Side-chain swaps in a minibinder against an archaeal Roadblock/LAMTOR2 protein

The surface covered by the binder consisted of an exposed strand edge and a neighbouring hydrophobic patch formed by helices, with charged side chains around the rim. It belonged to the target, a Roadblock/LAMTOR2 domain-containing protein from Candidatus Bathyarchaeota archaeon. The binder was a miniprotein of 69 residues.

Target sequence: MGDPVEEKVKRVLKTLDLAGITIHIYVERFENAYLVLISEDGVRLGTLVCSIRLREGLTRSTTLLGWKSEIQARMLAEKISHETGLITLLSVNLDEERLQKNLQGIVETLIRCLEEVKG

Starting binder sequence: MKIDREKIKKAFKDFMAVFGYVLEKEKFEDKKDYYFYEFEFENKNTKKKITYYVWLNKKGEMLSFAQLN

Here is the predicted structure of the unmutated complex.
């Protein structure tokens, strides 16, 4: 009895409808990394950050592109890398106010996405 | 773009509150060529601590950002 191919899903896209805006959360798993996109109004790139766990208990990030929501983007990326040990490439195309206002729902959805692609 | 001290602190506090963390200790240093921030957070239920370090140039652009624990 072989496992269904769907059990090896390496990517997922989920949509949140929150207070009149639609937020898309895309997660793709690579062998050594996650790619995470969080955006409103389609699946689009915005501020782009990269995070890596340098050692147990120490994680760092850098911004590759953009400036909007940079602190939140870095905190999200570092949280993922800190917990998983994988490189995280994360993009946010959502302004700071909307990101913070909807952060609980975004994080809950992101956790579900990460679990689905974990394998 | 200018990032003031209180705006940066608010961003960290608001973000971490979602995860049940409260700001316990902060440090700010105005160095010759950069600003340095340290924010120590503690989860009141688990007692776990997470510390953030942020380095900014004098224009307010982020030079480095790190999480310890």

At the start, the binder's first helix lay across the target's Ile71, Met75, Leu76, Leu103 and Val107, while its fourth strand and tail paired with the target backbone at Gly57, Thr59 and Ser61. A script chose swaps in the binder, and each design was compared with the parent sequence, meaning the best one up to that point. All structures and effects on binding were computed by a prediction model, so they are plausible guesses and not measurements.

The first design carried K7R in the first helix, where lysine had only grazed the target's Glu96. The prediction was essentially unchanged, and the swap was not kept. Arginine formed a salt bridge with Glu96, but an ion pair at the rim may gain little in competition with water.

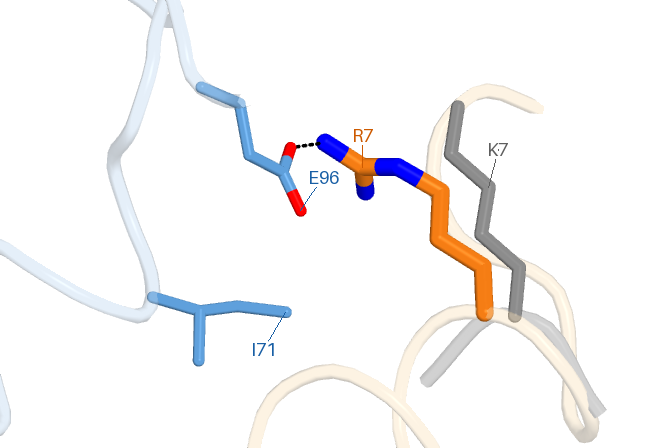
K7R near target Ile71 and Glu96, with the old side chain gray, the new one orange and target residues blue. Dashes in these pictures mark polar contacts in a single prediction; the text counts only contacts that most of the models share.

Q67F replaced a fourth-strand glutamine that rested against the target's His82 and made backbone hydrogen bonds to its Thr59 and Glu78. The predicted effect was negative. The model could not place the binder reliably, perhaps because a rigid, nonpolar ring suited these polar surroundings poorly.

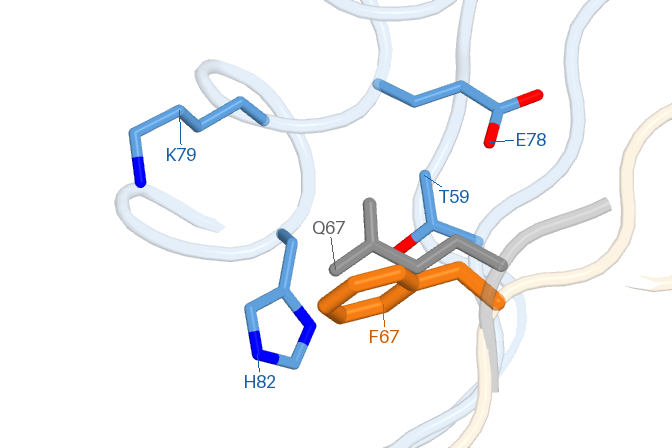
Q67F with target Thr59, Glu78, Lys79 and His82.

The next design combined F19Y, Q67F and L68E. On the target, the old phenylalanine had touched Lys79 and Val107, the glutamine Thr59, Glu78 and His82, and the leucine Leu58. This design came out far behind in the prediction and had no dependable binding position. Q67F had already been unfavorable alone, but the shares of the other swaps could not be separated.

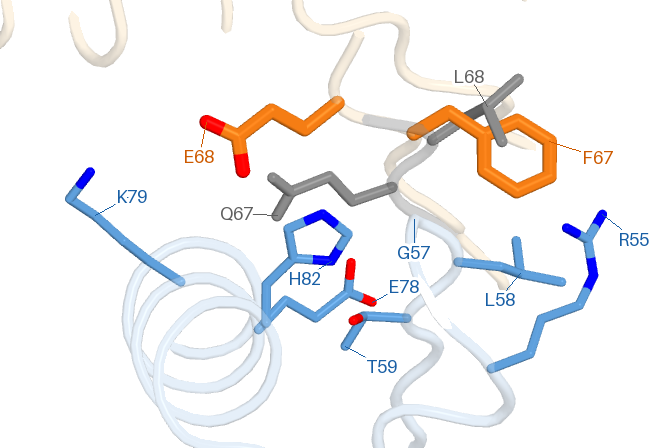
Q67F and L68E laid onto the parent's pose, near target Arg55, Leu58, Glu78 and His82.

F65R put a charge on the fourth strand, where phenylalanine had contacted the target's Ile71, Arg74, Met75 and Glu78 and paired with the backbone of its Ser61. By the model, this design was less likely to bind. The arginine ended up beside target Leu58 and near the like charge of target Arg55, and binder Gln67 lost its pairing with target Thr59. The strand appeared to have shifted, and new hydrogen bonds to target Arg74 and Glu78 evidently did not compensate.

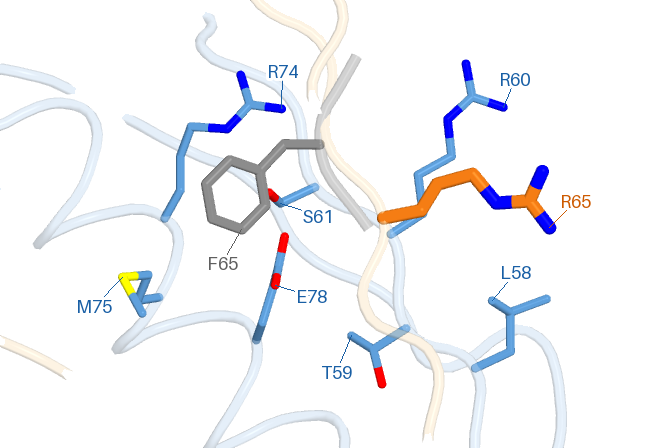
F65R with target Leu58, Ser61, Arg74, Met75 and Glu78.

F12M, F65L and Q67K were tried together. Both phenylalanines had leaned on the target's Ile71 and Met75, and the glutamine on its His82. The design came out ahead in the prediction and became the parent sequence. Binder Met12 kept the contact with target Met75, but Leu65 and Lys67 only brushed the target, and binder Asn69 lost a hydrogen bond to target His82. These sparser contacts did not explain the gain, and this design alone could not assign it to any one swap.

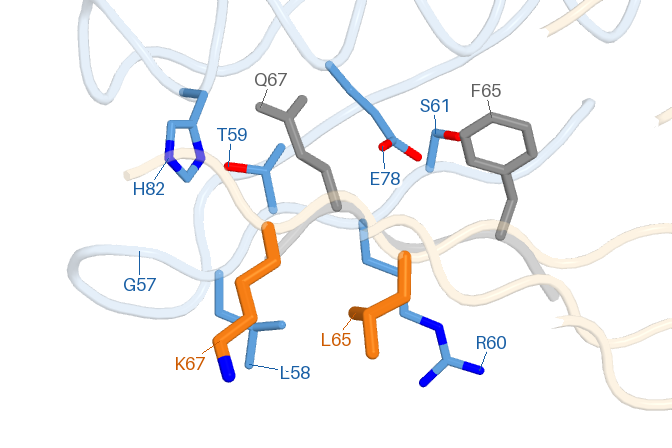
F65L and Q67K with target Gly57, Thr59, Arg60, Glu78 and His82.

I3H, M12W and L65Q followed. The loop isoleucine had lightly touched target Glu70 and Ile71, the methionine had sat against target Met75, and the leucine had skimmed target Thr59, Arg60 and Glu78. The predicted effect was strongly negative, and the binder's placement became uncertain. Tryptophan may have crowded the hydrophobic patch, or glutamine may have been too polar for its site.

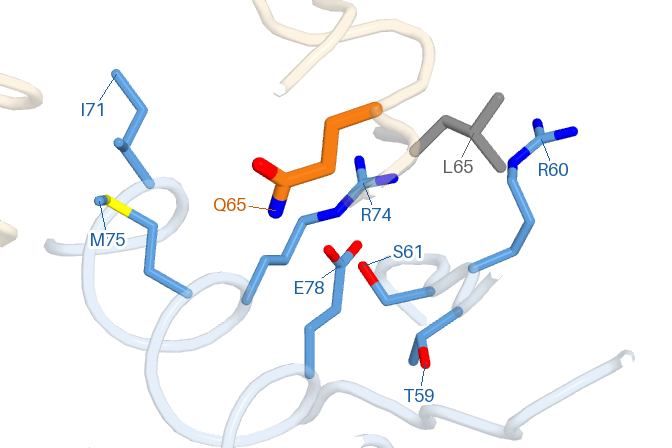
L65Q with target Thr59, Arg60, Arg74 and Glu78.

Another design joined D14S, Y52R and M62R. The helix aspartate had made a backbone hydrogen bond to target Gln100, the third-strand tyrosine had covered target Met75, and the loop methionine had met target Glu70, Ile71 and Arg74. The model rated it much less likely to bind and found no reliable arrangement. A charge beside Met75 was a plausible cause, though the other swaps could have contributed.

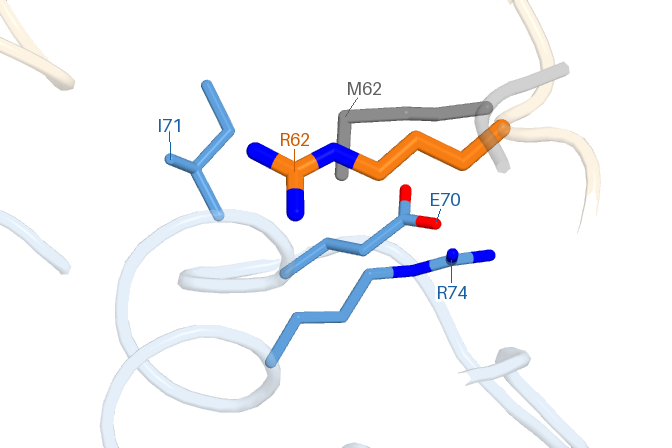
M62R laid onto the parent's pose, near target Glu70, Ile71 and Arg74.

Y52I changed only the tyrosine that lay against the target's Met75. It fell far behind in the prediction, leaving no trustworthy complex. Hydrophobicity alone was apparently insufficient here, since a short, branched isoleucine probably could not supply the ring's reach or its support for the binder's own fold.

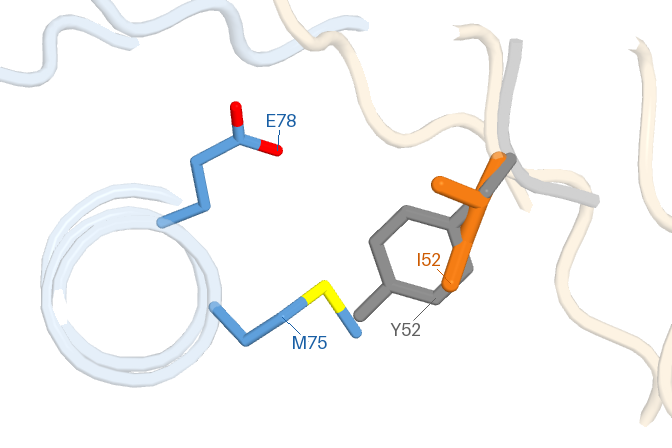
Y52I with target Met75 and Glu78.

K7R returned alongside S64D. The lysine by now formed a salt bridge with target Glu96, while the fourth-strand serine made only glancing contact with target Arg60, Ser61 and Arg74. The predicted effect was positive, and both swaps were carried forward. The new arginine kept the bridge, and the aspartate paired with both Arg60 and Arg74. Binder Lys67 also reached target Lys79, although binder Ile8 and Ala11 lost touch with target Ile71. Because K7R had been neutral earlier, the acid between the target's arginines was the likelier source of the gain.

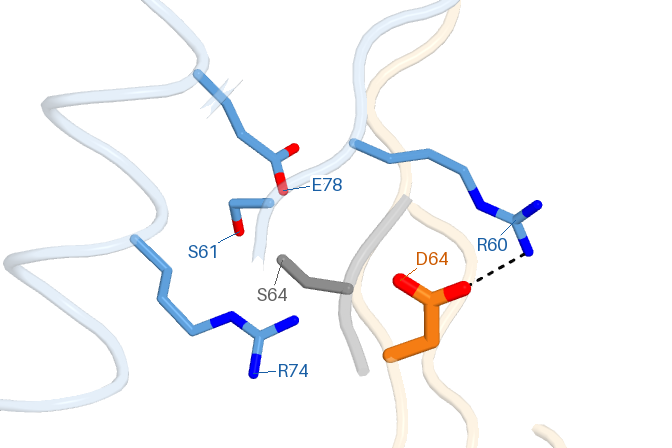
S64D with target Arg60, Ser61, Arg74 and Glu78.

Y52A and L65F removed the ring next to target Met75 and restored one where leucine now contacted target Arg74 and Glu78. This design was far less likely to bind, by the model, which could not settle on a placement. Phenylalanine at binder position 65 had been compatible with the starting interface, so suspicion fell mainly on the lost tyrosine, in line with Y52I.

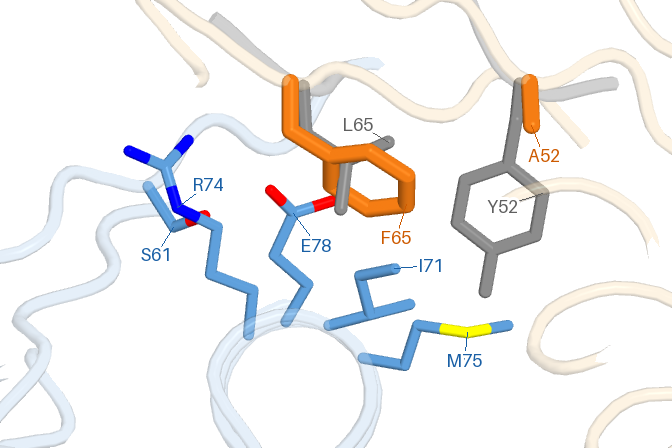
L65F and Y52A with target Ile71, Arg74, Met75 and Glu78.

M62L altered the loop methionine lying against the target's Ile71 and Arg74. It came out level with the parent sequence and was not retained. Leucine kept those contacts and added target Glu70, suggesting that either medium-sized hydrophobic side chain could do this job.

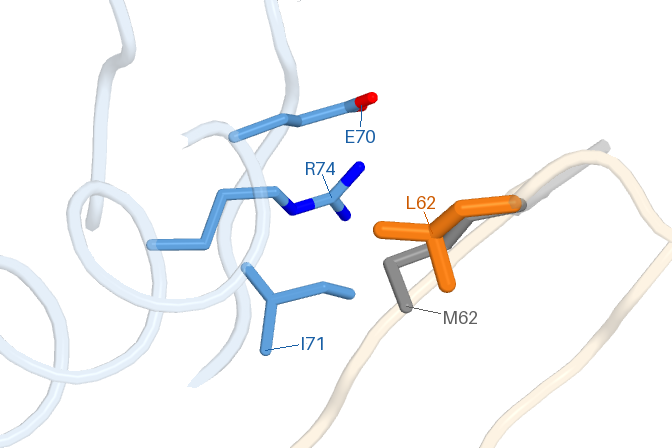
M62L with target Glu70, Ile71 and Arg74.

L68E was then made alone, at the end of the fourth strand, where leucine had touched the target's Leu58. The model judged the design more likely to bind, and it became the parent sequence. Glutamate still lay against Leu58 and added a salt bridge to target Arg55. Its methylene groups probably preserved some packing while its charge complemented the basic target strand. The earlier combination with F19Y and Q67F had given no sign of this benefit.

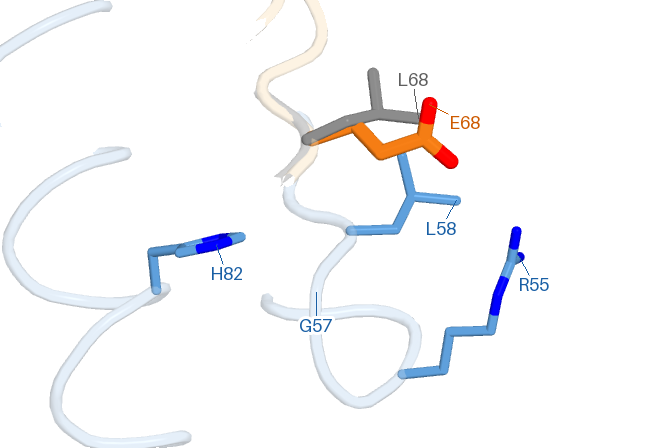
L68E with target Arg55, Gly57, Leu58 and His82.

D14Q and A66H changed the helix aspartate beside target Gln100 and a fourth-strand alanine beside target Arg60. The predicted effect was large and negative. Glutamine preserved the Gln100 contacts, histidine touched target Leu58 and Arg60, and binder Lys67 gained a hydrogen bond to target His82. However, binder Asp64 lost its bridge to target Arg74, and binder Glu68 left Leu58. The bulkier histidine may have disturbed its neighbours, though it was never tested alone.

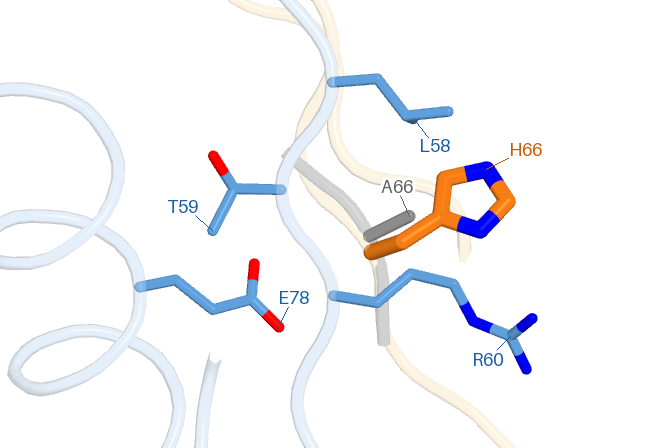
A66H with target Leu58, Thr59, Arg60 and Glu78.

N69S shortened the binder's terminal residue, which had paired with the backbone of target Gly57 and both touched and hydrogen-bonded to target His82. The design moved ahead in the prediction, and the swap was kept. Serine preserved the hydrogen bonding without pressing against His82. A smaller polar group may have fitted more easily, but the contacts offered no clear explanation.

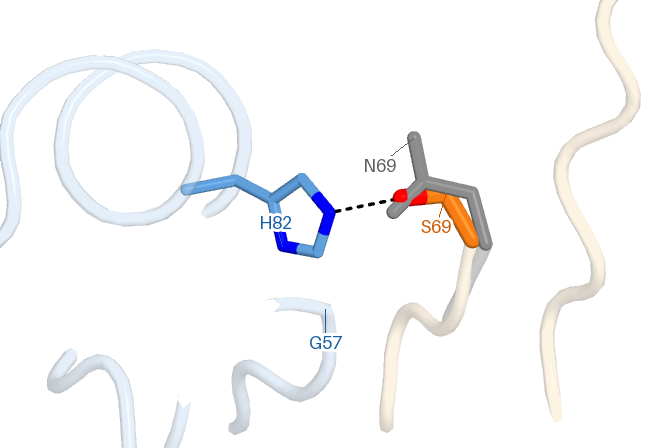
N69S with target Gly57 and His82.

K67F replaced a lysine that ran along the target's Glu78 and His82 and made backbone hydrogen bonds to its Thr59 and Glu78. By the model, binding became much less likely. Phenylalanine retained all of this and also rested on Thr59, so lost contacts were not the explanation. As with Q67F, a flexible polar side chain seemed to suit the site better than a ring.

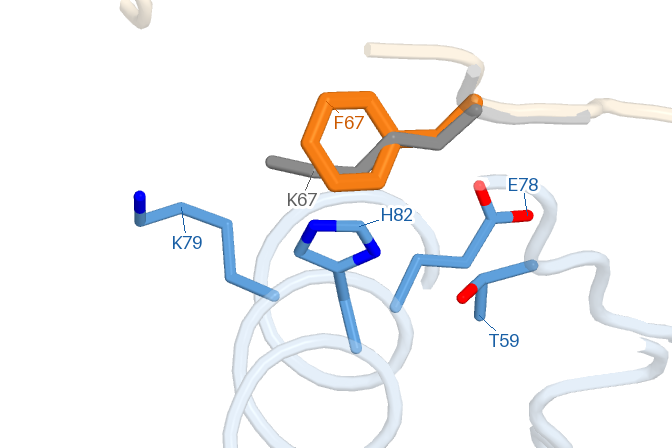
K67F with target Thr59, Glu78, Lys79 and His82.

F19Y, M62L and K67F were combined next. On the target, the old phenylalanine had contacted Lys79 and Val107, the methionine Arg74, and the lysine Thr59, Glu78 and His82. The prediction put this design far behind. Tyrosine kept the same partners, leucine added target Glu70, and binder Phe67 lacked the backbone hydrogen bond to target Glu78. K67F could have accounted for the drop, leaving the effect of F19Y unresolved.

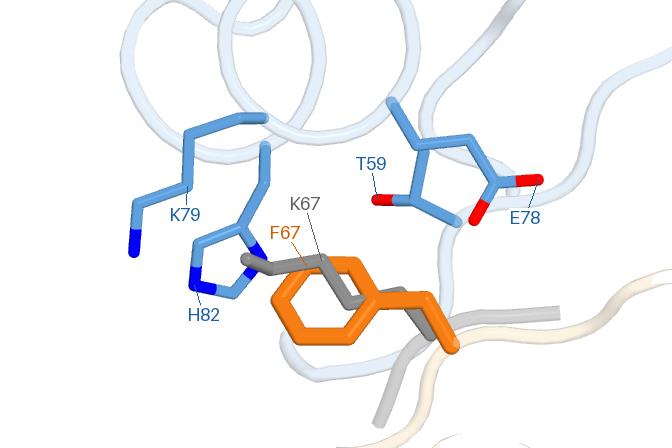
K67F in the design with F19Y and M62L, near target Thr59, Glu78 and His82.

K10R, at a helix lysine with no consistent target contact, was also tried with M62L and K67F, whose old side chains had touched target Arg74 and target Glu78 and His82, respectively. The predicted effect was sharply negative. Arginine likewise found no lasting partner, while leucine again reached target Glu70 and phenylalanine lay against target Thr59. The backbone bond to Glu78 survived this time, which pointed to the side chain at binder position 67 as the shared problem.

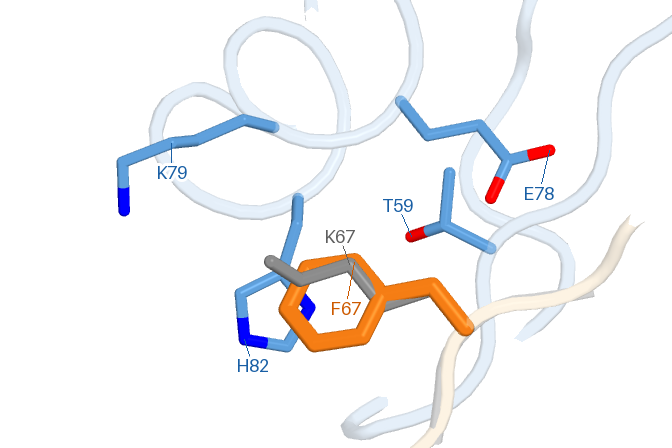
K67F in the design with K10R and M62L, near target Thr59, Glu78 and His82.

K67Q restored the starting glutamine in place of the lysine beside target Glu78 and His82. It came out behind in the prediction. Glutamine kept the strand pairing and hydrogen-bonded to Glu78 but no longer lay along it, and binder Met1 lost contact with target Trp67. This reversal isolated a benefit of lysine, plausibly from its long chain and positive charge near the acidic Glu78.

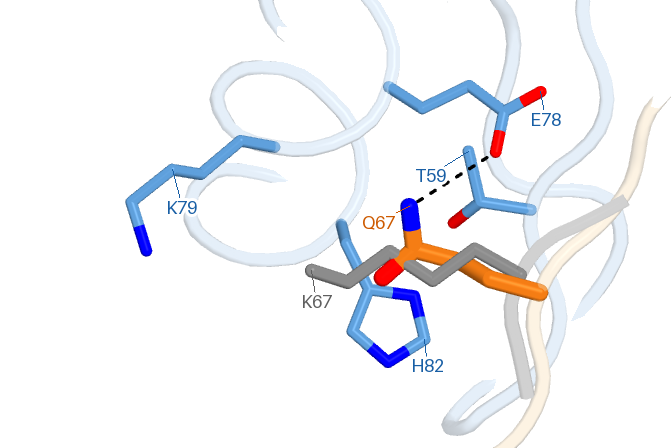
K67Q with target Thr59, Glu78, Lys79 and His82.

L65R replaced the leucine that nestled against the target's Arg74 and Glu78 and paired with the backbone of its Ser61. The model found this design far less likely to bind and gave it no reliable position. Together with F65R, this suggested that the site preferred a nonpolar side chain, with Arg74 perhaps repelling another positive charge despite the nearby Glu78.

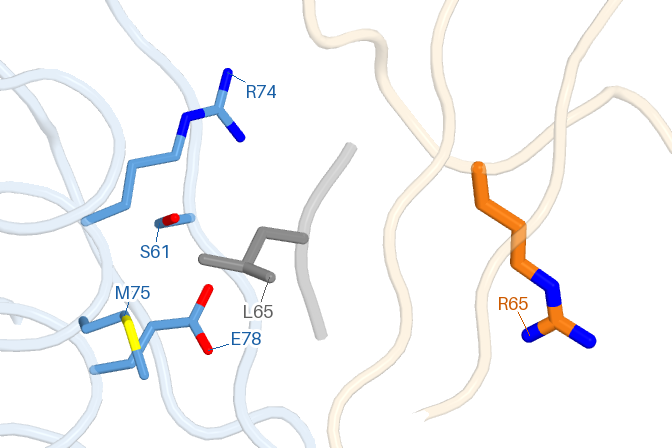
L65R laid onto the parent's pose, near target Ser61, Arg74, Met75 and Glu78.

The best design overall was the one produced by N69S, which also carried K7R, F12M, S64D, F65L, Q67K and L68E. It came out far ahead of the start in the prediction, and its interface was modelled with confidence.

Final binder sequence: MKIDRERIKKAMKDFMAVFGYVLEKEKFEDKKDYYFYEFEFENKNTKKKITYYVWLNKKGEMLDLAKES

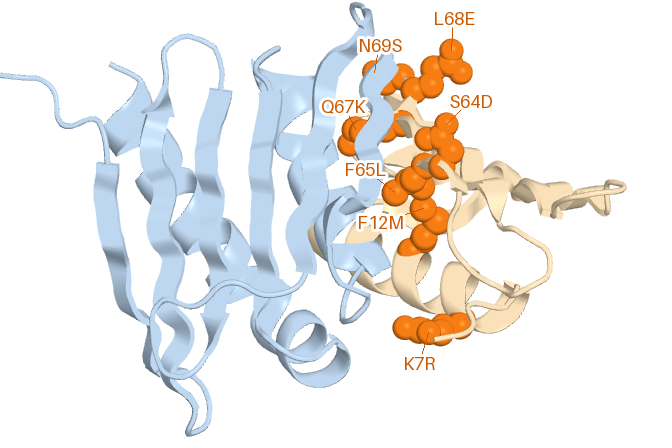
The whole final complex, with the target pale blue, the binder pale orange and side chains that differ from the start as orange spheres.

Overall, the predictions favored a binder that covered the target's helices with hydrophobic side chains. The binder's Met12, Phe15, Met16 and Tyr52 surrounded target Met75, its Ile3, Ile8 and Ala11 covered target Ile71, and its Phe15, Val18 and Phe19 extended the interface over target Leu103 and Val107. Every design lacking the binder's Tyr52 fell far behind, whereas position 62 accepted methionine or leucine, and position 7 accepted lysine or arginine opposite target Glu96.

Along the strand edge, the predictions favored backbone pairing with target Gly57, Thr59 and Ser61, supported by side chains matched to each face of the binder's strand. On one face, that meant acids at positions 64 and 68 near the target's arginines, although of their salt bridges only the one from binder Asp64 to target Arg60 persisted in the final model. On the other, it meant a nonpolar residue such as leucine at 65 and lysine at 67 beside target Glu78, followed by a small polar serine at 69. The choices to avoid, by the model, were arginine at 65, phenylalanine at 67, loss of the tyrosine at 52 and, less certainly, a bulky residue at 66.